Editing a minibinder against a bacterial pyrophosphokinase

The target was bacterial 2-amino-4-hydroxy-6-hydroxymethyldihydropteridine pyrophosphokinase.

Target sequence: MAHTYLSLGSNLSDRLLYLRRAVQHLSSIPDSRLCGISPIYETEPVSPIAQGDFLNLAISFETGLAPEPLLRTLKDAERAAGRTASPRWGPREIDIDILFYDDLDVAFDGLVIPHPEMHLRRFVLAPLADIAPDLVHPRLGLTVRELLQVCPDAHRVQPFELVQGIV

Starting binder: RKEEERERLRRILKEIVRIIQEIKSSGRKRFTREEQRKLNKYAREFEKIIKRLGNDDEFEFIFEALKKLIKKYMR

Computed backbone of the complex, before any changes:
Amino acid sequence: MAHTYLSLGSNLSDRLLYLRRAVQHLSSIPDSRLCGISPIYETEPVSPIAQGDFLNLAISFETGLAPEPLLRTLKDAERAAGRTASPRWGPREIDIDILFYDDLDVAFDGLVIPHPEMHLRRFVLAPLADIAPDLVHPRLGLTVRELLQVCPDAHRVQPFELVQGIV
Amino acid sequence: RKEEERERLRRILKEIVRIIQEIKSSGRKRFTREEQRKLNKYAREFEKIIKRLGNDDEFEFIFEALKKLIKKYMR
Repeated sequence: MAHTYLSLGSNLSDRLLYLRRAVQHLSSIPDSRLCGISPIYETEPVSPIAQGDFLNLAISFETGLAPEPLLRTLKDAERAAGRTASPRWGPREIDIDILFYDDLDVAFDGLVIPHPEMHLRRFVLAPLADIAPDLVHPRLGLTVRELLQVCPDAHRVQPFELVQGIV
Repeated sequence: RKEEERERLRRILKEIVRIIQEIKSSGRKRFTREEQRKLNKYAREFEKIIKRLGNDDEFEFIFEALKKLIKKYMR
């Protein structure tokens, strides 16, 4: 079983609905187990196209899937949650990204682990720090907490209050 | 070897982050002279190692971010 961390985001239509669907699909993946879910954050989009704010969260996840089958399964989960074709840089129903997979530092046919830009994105680091602040980035040797403290990203990231739970 | 050089970069990053954490928690607006001397030394060492390794985008990006933060507290 490998321990992996995922980032989920949505900024189109009913953002919570898309996040809930994605979490539900992830929870049903065979040979896998959802271990933790961060609080949700509302975050400012990084795009030349005007669009609404994202909701972002991080997930701790255990899986028997290797990185490439995992990526394919996550793309299936995006589609099952309602992801449709969208213009580049535009709003999306749901995004699911792999941040870490154990301590791997690798590149496979369009899959780079750890995620190559996570240390530059406050909307990734803030939720991740809630569930894994002491996790060490295998390439950089800094913890998630340390990466967040030095992150240059000034985009707004703030806790999002739920009336009902995400699960 | 390249992995030994990366380990040295990681150690330098940790020390720089520690100094930044200290000044942020202290409320001071400027580094002490000793802190500035250490940061300048670490920055030079980091740059020399990166040159020997060739480019490494992740290390370069985090180092540029740290330099930007450090400038806020330099004279």

All structures and binding effects here were computed rather than measured, so experiments might show otherwise.

Step 1. R10M+K14S+V17S+F59W altered the binder's first and third helices. Arg10 had hydrogen-bonded to the backbone of target Arg139, and Phe59 had rested on target Arg139 and Leu140. Lys14 had formed a salt bridge with target Glu146, and Val17 had touched target Leu142, Glu146 and Val150. The prediction flagged a large affinity loss. No reliable bound arrangement emerged, perhaps because several contacts were disturbed at once.

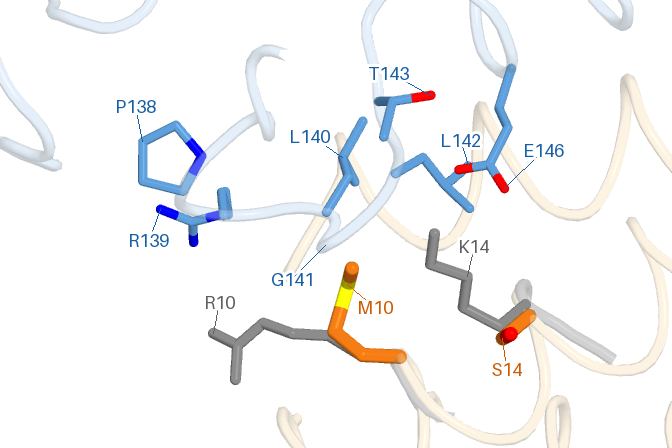
R10M and K14S are laid onto the earlier design's pose near target Arg139, Leu142 and Glu146, with old side chains gray, new ones orange and target residues blue. Only one of the repeated predictions is pictured each time, with dashes for its possible hydrogen bonds; some don't hold up in repeat predictions, and the text doesn't count them.

Step 2. The binder was changed by L13F+K24N+I62F+L66F. Leu13, Ile62 and Leu66 had touched target Leu142, His119 and Val150, respectively, while Lys24 had hydrogen-bonded to the backbone of target Gln149. What followed for predicted binding was severe impairment. The complex could not be placed with confidence. Three added aromatic rings may have crowded the interface.

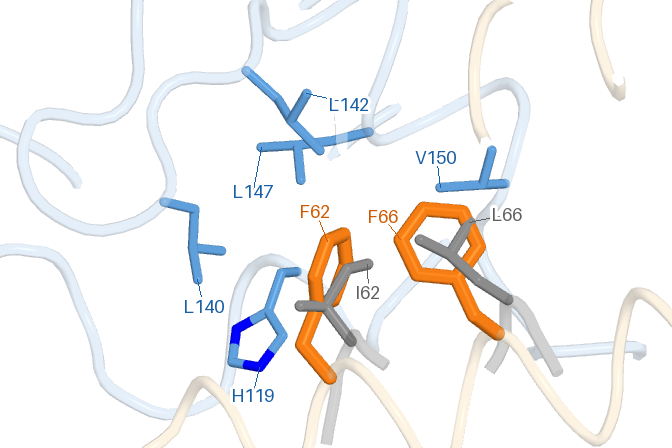
I62F and L66F are shown with target His119, Leu147 and Val150.

Step 3. Q21I+D56E replaced Gln21, a first-helix hydrogen-bond partner of target Gln149, and Asp56, a loop residue salt-bridged to target Arg139. Judged against the running best, the pair conferred improved predicted binding and was carried forward. Ile21 lay against target Glu146 and Gln149, and Glu56 preserved the bridge, although binder Leu13 slipped off target Leu142. Isoleucine may have helped by covering the carbon portions of those polar side chains, but neither edit was tested alone.

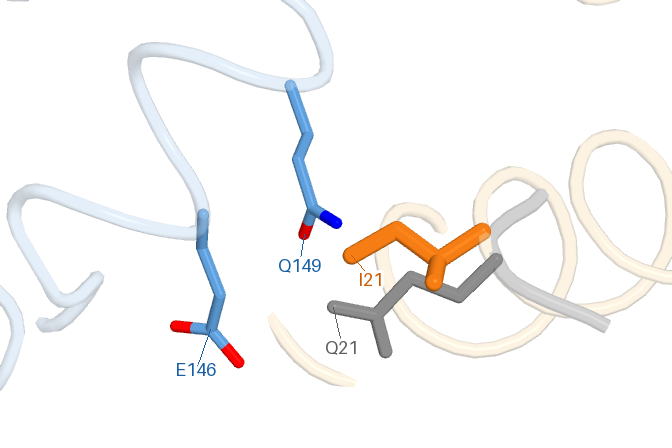
Q21I is shown with target Glu146 and Gln149.

Step 4. V17Y changed the first-helix valine that nestled among target Leu142, Glu146 and Val150. Put simply, the binder was predicted to stick far less tightly. No dependable pose remained. A space suited to valine probably could not accommodate tyrosine's large ring.

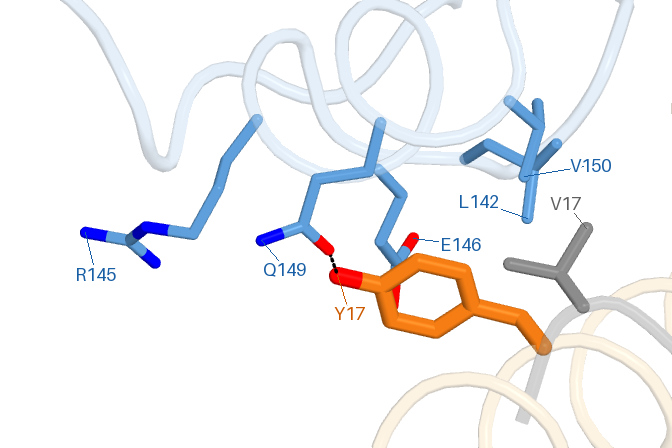
V17Y is shown with target Leu142, Glu146 and Val150.

Step 5. Next came R10I+I62T. Binder Arg10 had lain along the target loop from Arg139 to Gly141, hydrogen-bonding to its backbone, and Ile62 had touched target His119. Predicted binding worsened sharply. Ile10 reached only target Leu140, while Thr62 hydrogen-bonded to His119. Binder Lys14 also lost its salt bridge with target Glu146, and Phe61 left target Leu120. The new hydrogen bond apparently could not repay these losses.

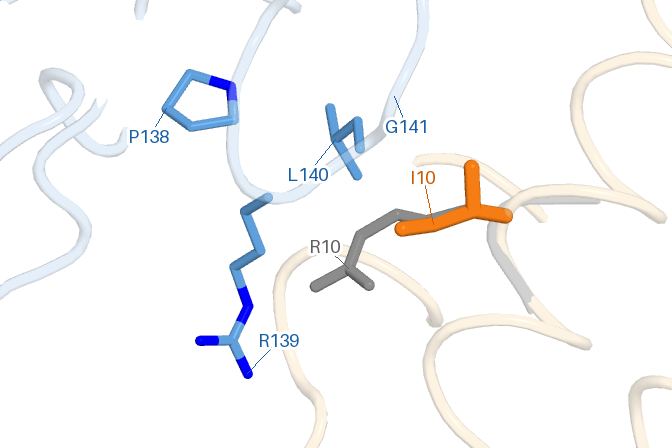
R10I is shown with target Arg139, Leu140 and Gly141.

Step 6. K14Y+K24Q+E58S+L69F touched both contacting helices. Binder Lys14 and Glu58 had been salt-bridged to target Glu146 and Arg139, respectively. Lys24 had bonded to the backbone of target Gln149, and Leu69 had met target Val150. Under these edits, predicted affinity moved steeply downward. Phe69 still met Val150, but Tyr14, Gln24 and Ser58 only grazed the target. Losing two charge pairs and a hydrogen bond was a likely cause.

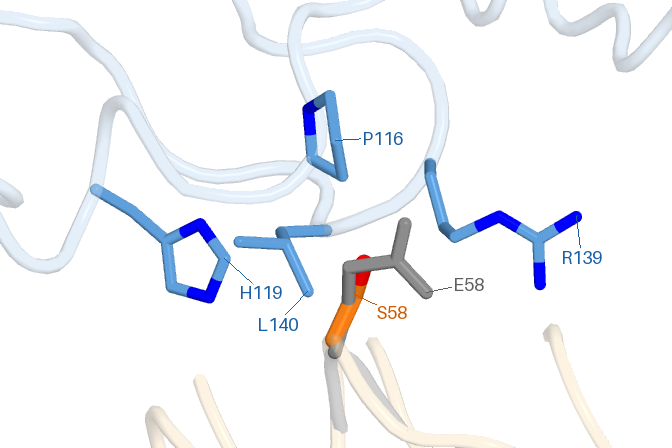
E58S is shown with target His119, Arg139 and Leu140.

Step 7. R10E+K14F+K24N+F59W replaced the binder's Arg10 and Phe59, both on the target's Arg139 loop, along with Lys14 and Lys24, partners of target Glu146 and Gln149. The calculation flagged a large drop in affinity and gave no trustworthy pose. Stripping three positive side chains of their polar contacts could explain this, though the bulkier Trp59 may have contributed.

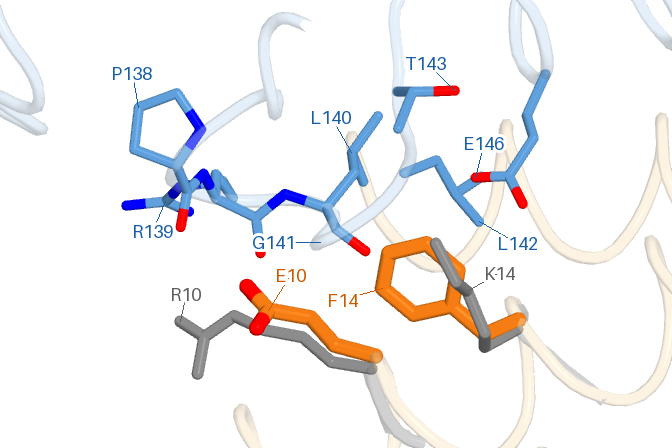
R10E and K14F are laid onto the earlier design's pose near target Arg139, Gly141 and Glu146.

Step 8. The binder's first helix was changed by K14R+V17F. Lys14 had paired with target Glu146, and Val17 had sat between target Leu142, Glu146 and Val150. What followed was a major impairment of predicted binding, with no settled pose. Arginine retained the positive charge, so suspicion fell on the ring at 17, as in step 4. However, K14R was never tested alone and could not be cleared.

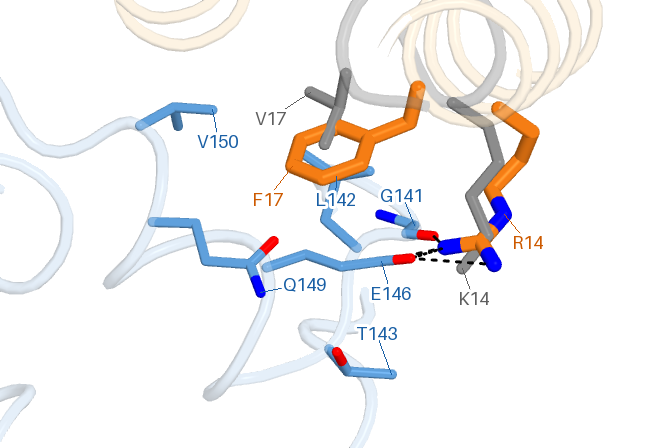
K14R and V17F are shown with target Leu142, Glu146 and Val150.

Step 9. In L13Y+I20E+K24T+L66Y, binder Leu13 had only brushed target Leu140 and Leu142, and Ile20 had only brushed target Val150. Leu66 had pressed on Val150, and Lys24 had bonded to the backbone of target Gln149. Judged against the running best, the set conferred greatly diminished predicted binding. The binder found no convincing placement. Two bulky rings and a charge probably suited this hydrophobic patch poorly.

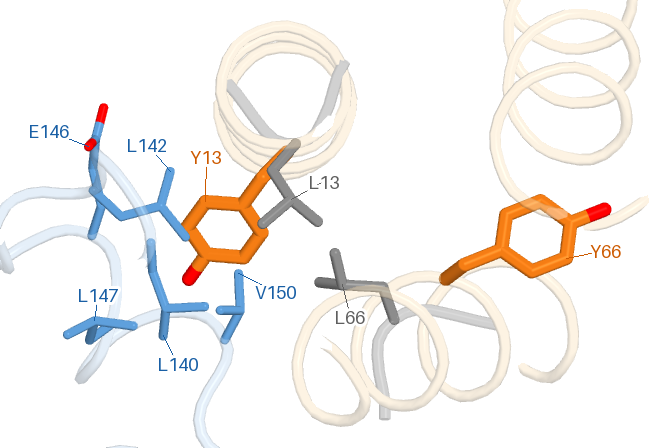
L13Y and L66Y are laid onto the earlier design's pose near target Leu140, Leu142 and Val150.

Step 10. A43V+D57K+F59M+E60R included just one residue in steady contact, binder Phe59, which rested on target Arg139 and Leu140. Ala43 sat in the second helix, and Asp57 and Glu60 in the third. Put simply, the edits were predicted to make the binder stick more tightly, and all four entered the running best. Met59 touched only Leu140, and the other three still had no lasting target contact. The contacts did not explain the gain, although methionine's flexibility or the shift toward positive charge may have mattered.

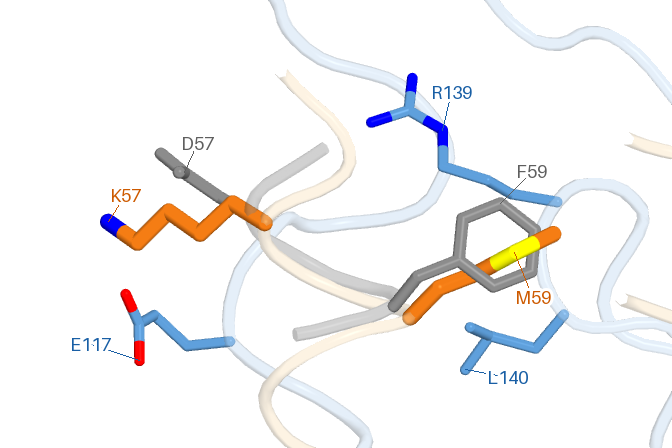
F59M and D57K are shown with target Glu117, Arg139 and Leu140.

Step 11. A65V enlarged a third-helix alanine that lay against target Pro152. Predicted binding held about steady, so the running best kept alanine. Val65 touched the same proline, while binder Met59 lost contact with target Leu140. There seemed to be room for a slightly larger side chain, but no net reward.

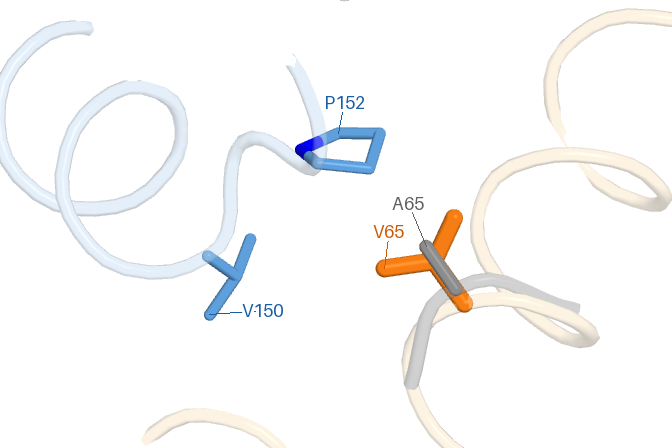
A65V is shown with target Val150 and Pro152.

Step 12. L13W+E58D changed binder Leu13, which skimmed target Leu140 and Leu142, and Glu58, which touched target His119 and formed a salt bridge with target Arg139. Under this pair, computed affinity fell a long way, and the pose became uncertain. Aspartate keeps the charge but is one carbon shorter, so it may have lacked the reach. Tryptophan's bulk was an equally plausible cause.

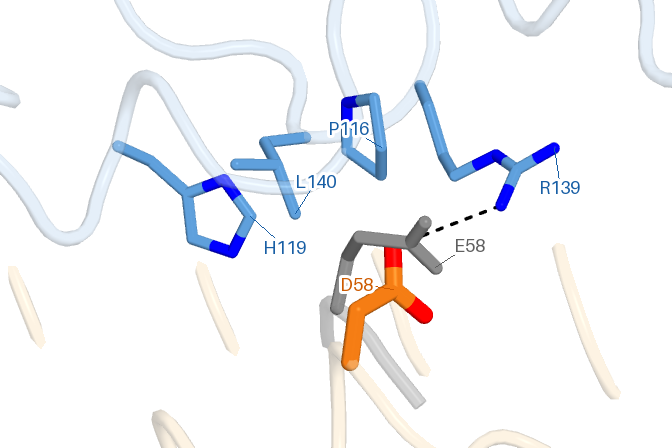
E58D is shown with target His119, Arg139 and Leu140.

Step 13. K24E+M59Y replaced binder Lys24, hydrogen-bonded to the backbone of target Gln149, and Met59, which lay on target Leu140. The prediction flagged an affinity loss. Tyr59 touched target Arg139 and Leu140 and bonded to the Arg139 backbone, but Glu24 hardly reached Gln149. Glutamate cannot donate a hydrogen bond to a backbone carbonyl as lysine can, and that loss may have outweighed tyrosine's added contacts.

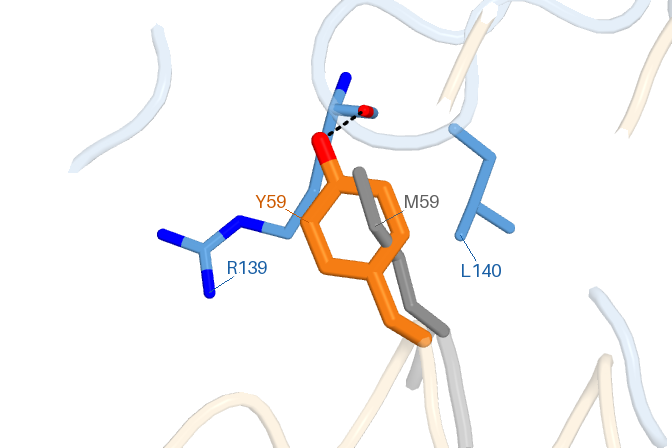
M59Y is shown with target Arg139 and Leu140.

Step 14. The binder was changed by K14M alone. Lys14 had leaned on target Leu142 and Glu146 and formed a salt bridge with the latter. What followed for predicted binding was severe impairment, and no credible pose survived. Methionine is similar in length but uncharged, which suggested that the charge pair mattered beyond simple packing.

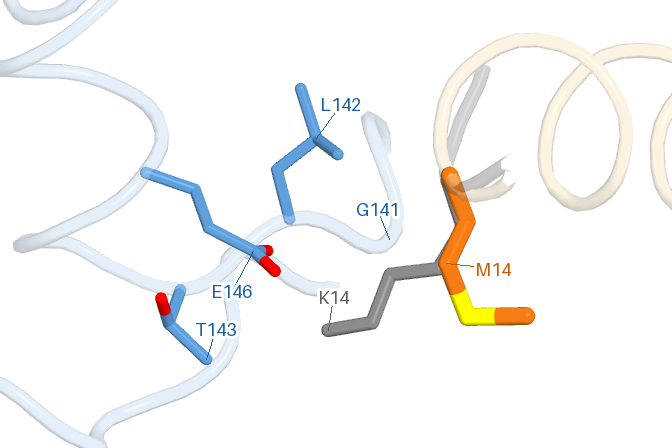
K14M is shown with target Leu142 and Glu146.

Step 15. V17A+L66E changed two binder residues that met target Val150, with Val17 also touching target Leu142 and Glu146. Judged against the running best, they conferred much weaker predicted binding. Ala17 scarcely reached those partners, while Glu66 stayed against Val150. Binder Lys24 and Phe61 picked up contacts, but these probably could not offset a gap at 17 and a charge beside a hydrophobic side chain.

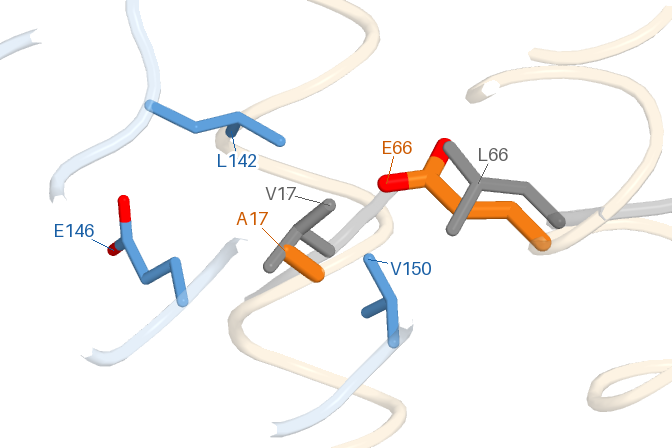
V17A and L66E are shown with target Leu142, Glu146 and Val150.

Step 16. F61E replaced a third-helix phenylalanine resting on target Leu120. Put simply, the binder was predicted to stick more tightly, and the edit joined the running best. Glu61 still touched Leu120 and added a hydrogen bond to target His119. It also sat near the like-charged target Glu117, which now formed a salt bridge with binder Lys57. The two new polar contacts likely outweighed that repulsion.

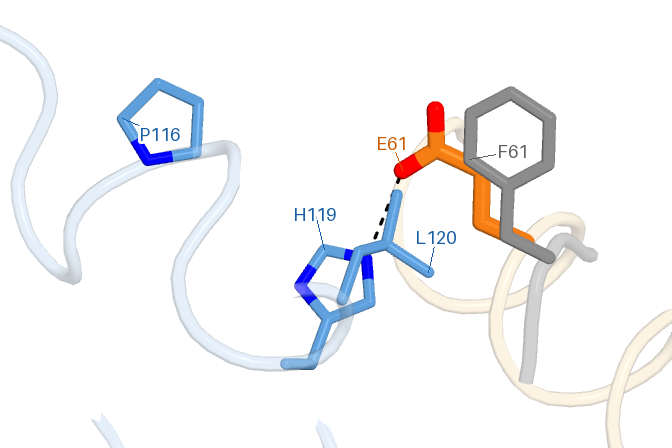
F61E is shown with target Pro116, His119 and Leu120.

Step 17. Then came R10H+L66P. Binder Arg10 had stretched along target Arg139, Leu140 and Gly141, and Leu66 had touched target Val150. Predicted binding worsened greatly. His10 hydrogen-bonded to the Arg139 backbone and Pro66 still met Val150, but the bridge from binder Lys57 to target Glu117 disappeared. Proline interrupts a helix's backbone hydrogen bonds and may have distorted the third helix, though its effect was not isolated.

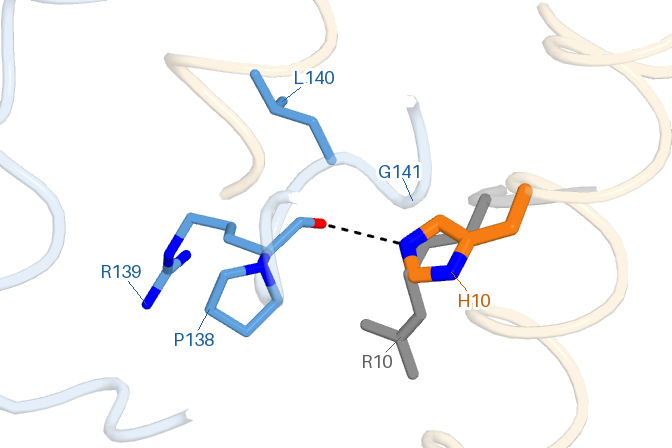
R10H is shown with target Arg139, Leu140 and Gly141.

Step 18. R10L+A65F replaced binder Arg10, lying along target Arg139 to Gly141, and Ala65, beside target Pro152. Under these edits, predicted affinity moved downward. Phe65 spread across target Val150, Cys151 and Pro152, but Leu10 reached only target Leu140, and binder Lys14 left target Leu142. Reduced coverage of that loop, also seen with Ile10, may have cost more than the new contacts supplied.

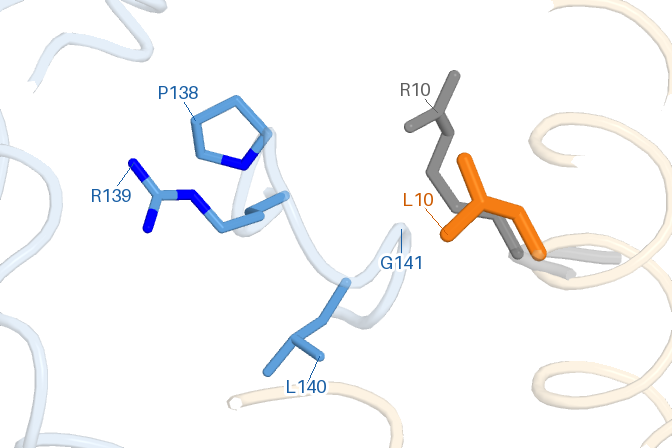
R10L is shown with target Arg139, Leu140 and Gly141.

The best design overall came from step 16 and carried Q21I+A43V+D56E+D57K+F59M+E60R+F61E. It had a confidently modelled interface and was predicted to bind far better than the start.

Final binder: RKEEERERLRRILKEIVRIIIEIKSSGRKRFTREEQRKLNKYVREFEKIIKRLGNEKEMREIFEALKKLIKKYMR

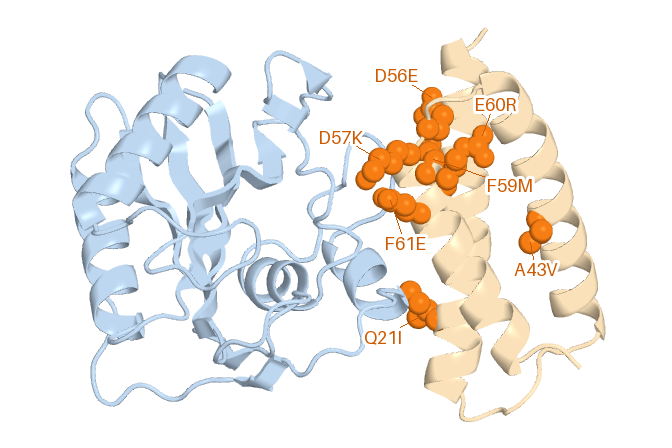
The whole final complex is shown with the target pale blue, the binder pale orange and side chains that differ from the start as orange spheres.

The predictions favored a binder with compact hydrophobic side chains flanked by well-placed charges. On the first helix, single edits gave the clearest support to Lys14, pairing with target Glu146, and Val17, fitting among target Leu142, Glu146 and Val150. The favored design also placed a long Arg10 along the target's Arg139 loop, a nonpolar Ile21 against target Glu146 and Gln149, and a hydrogen-bond donor, Lys24, at the Gln149 backbone. Evidence for these three came only from combined edits.

On the third helix, the predictions favored glutamate over phenylalanine at 61, where it could bond to target His119. They also supported, less directly, Lys57 opposite target Glu117, Glu58 opposite target Arg139, Met59 on target Leu140, and Leu66 and Leu69 on target Val150. Alanine and valine served about equally at 65, beside target Pro152.

The clearest things to avoid were losing the charge at 14 and placing a large ring at 17. Combinations that shrank 17 or 58, replaced Arg10 or Lys24, put rings at 13, or put a ring, charge or proline at 66 also fared poorly in the predictions, even when they added contacts elsewhere.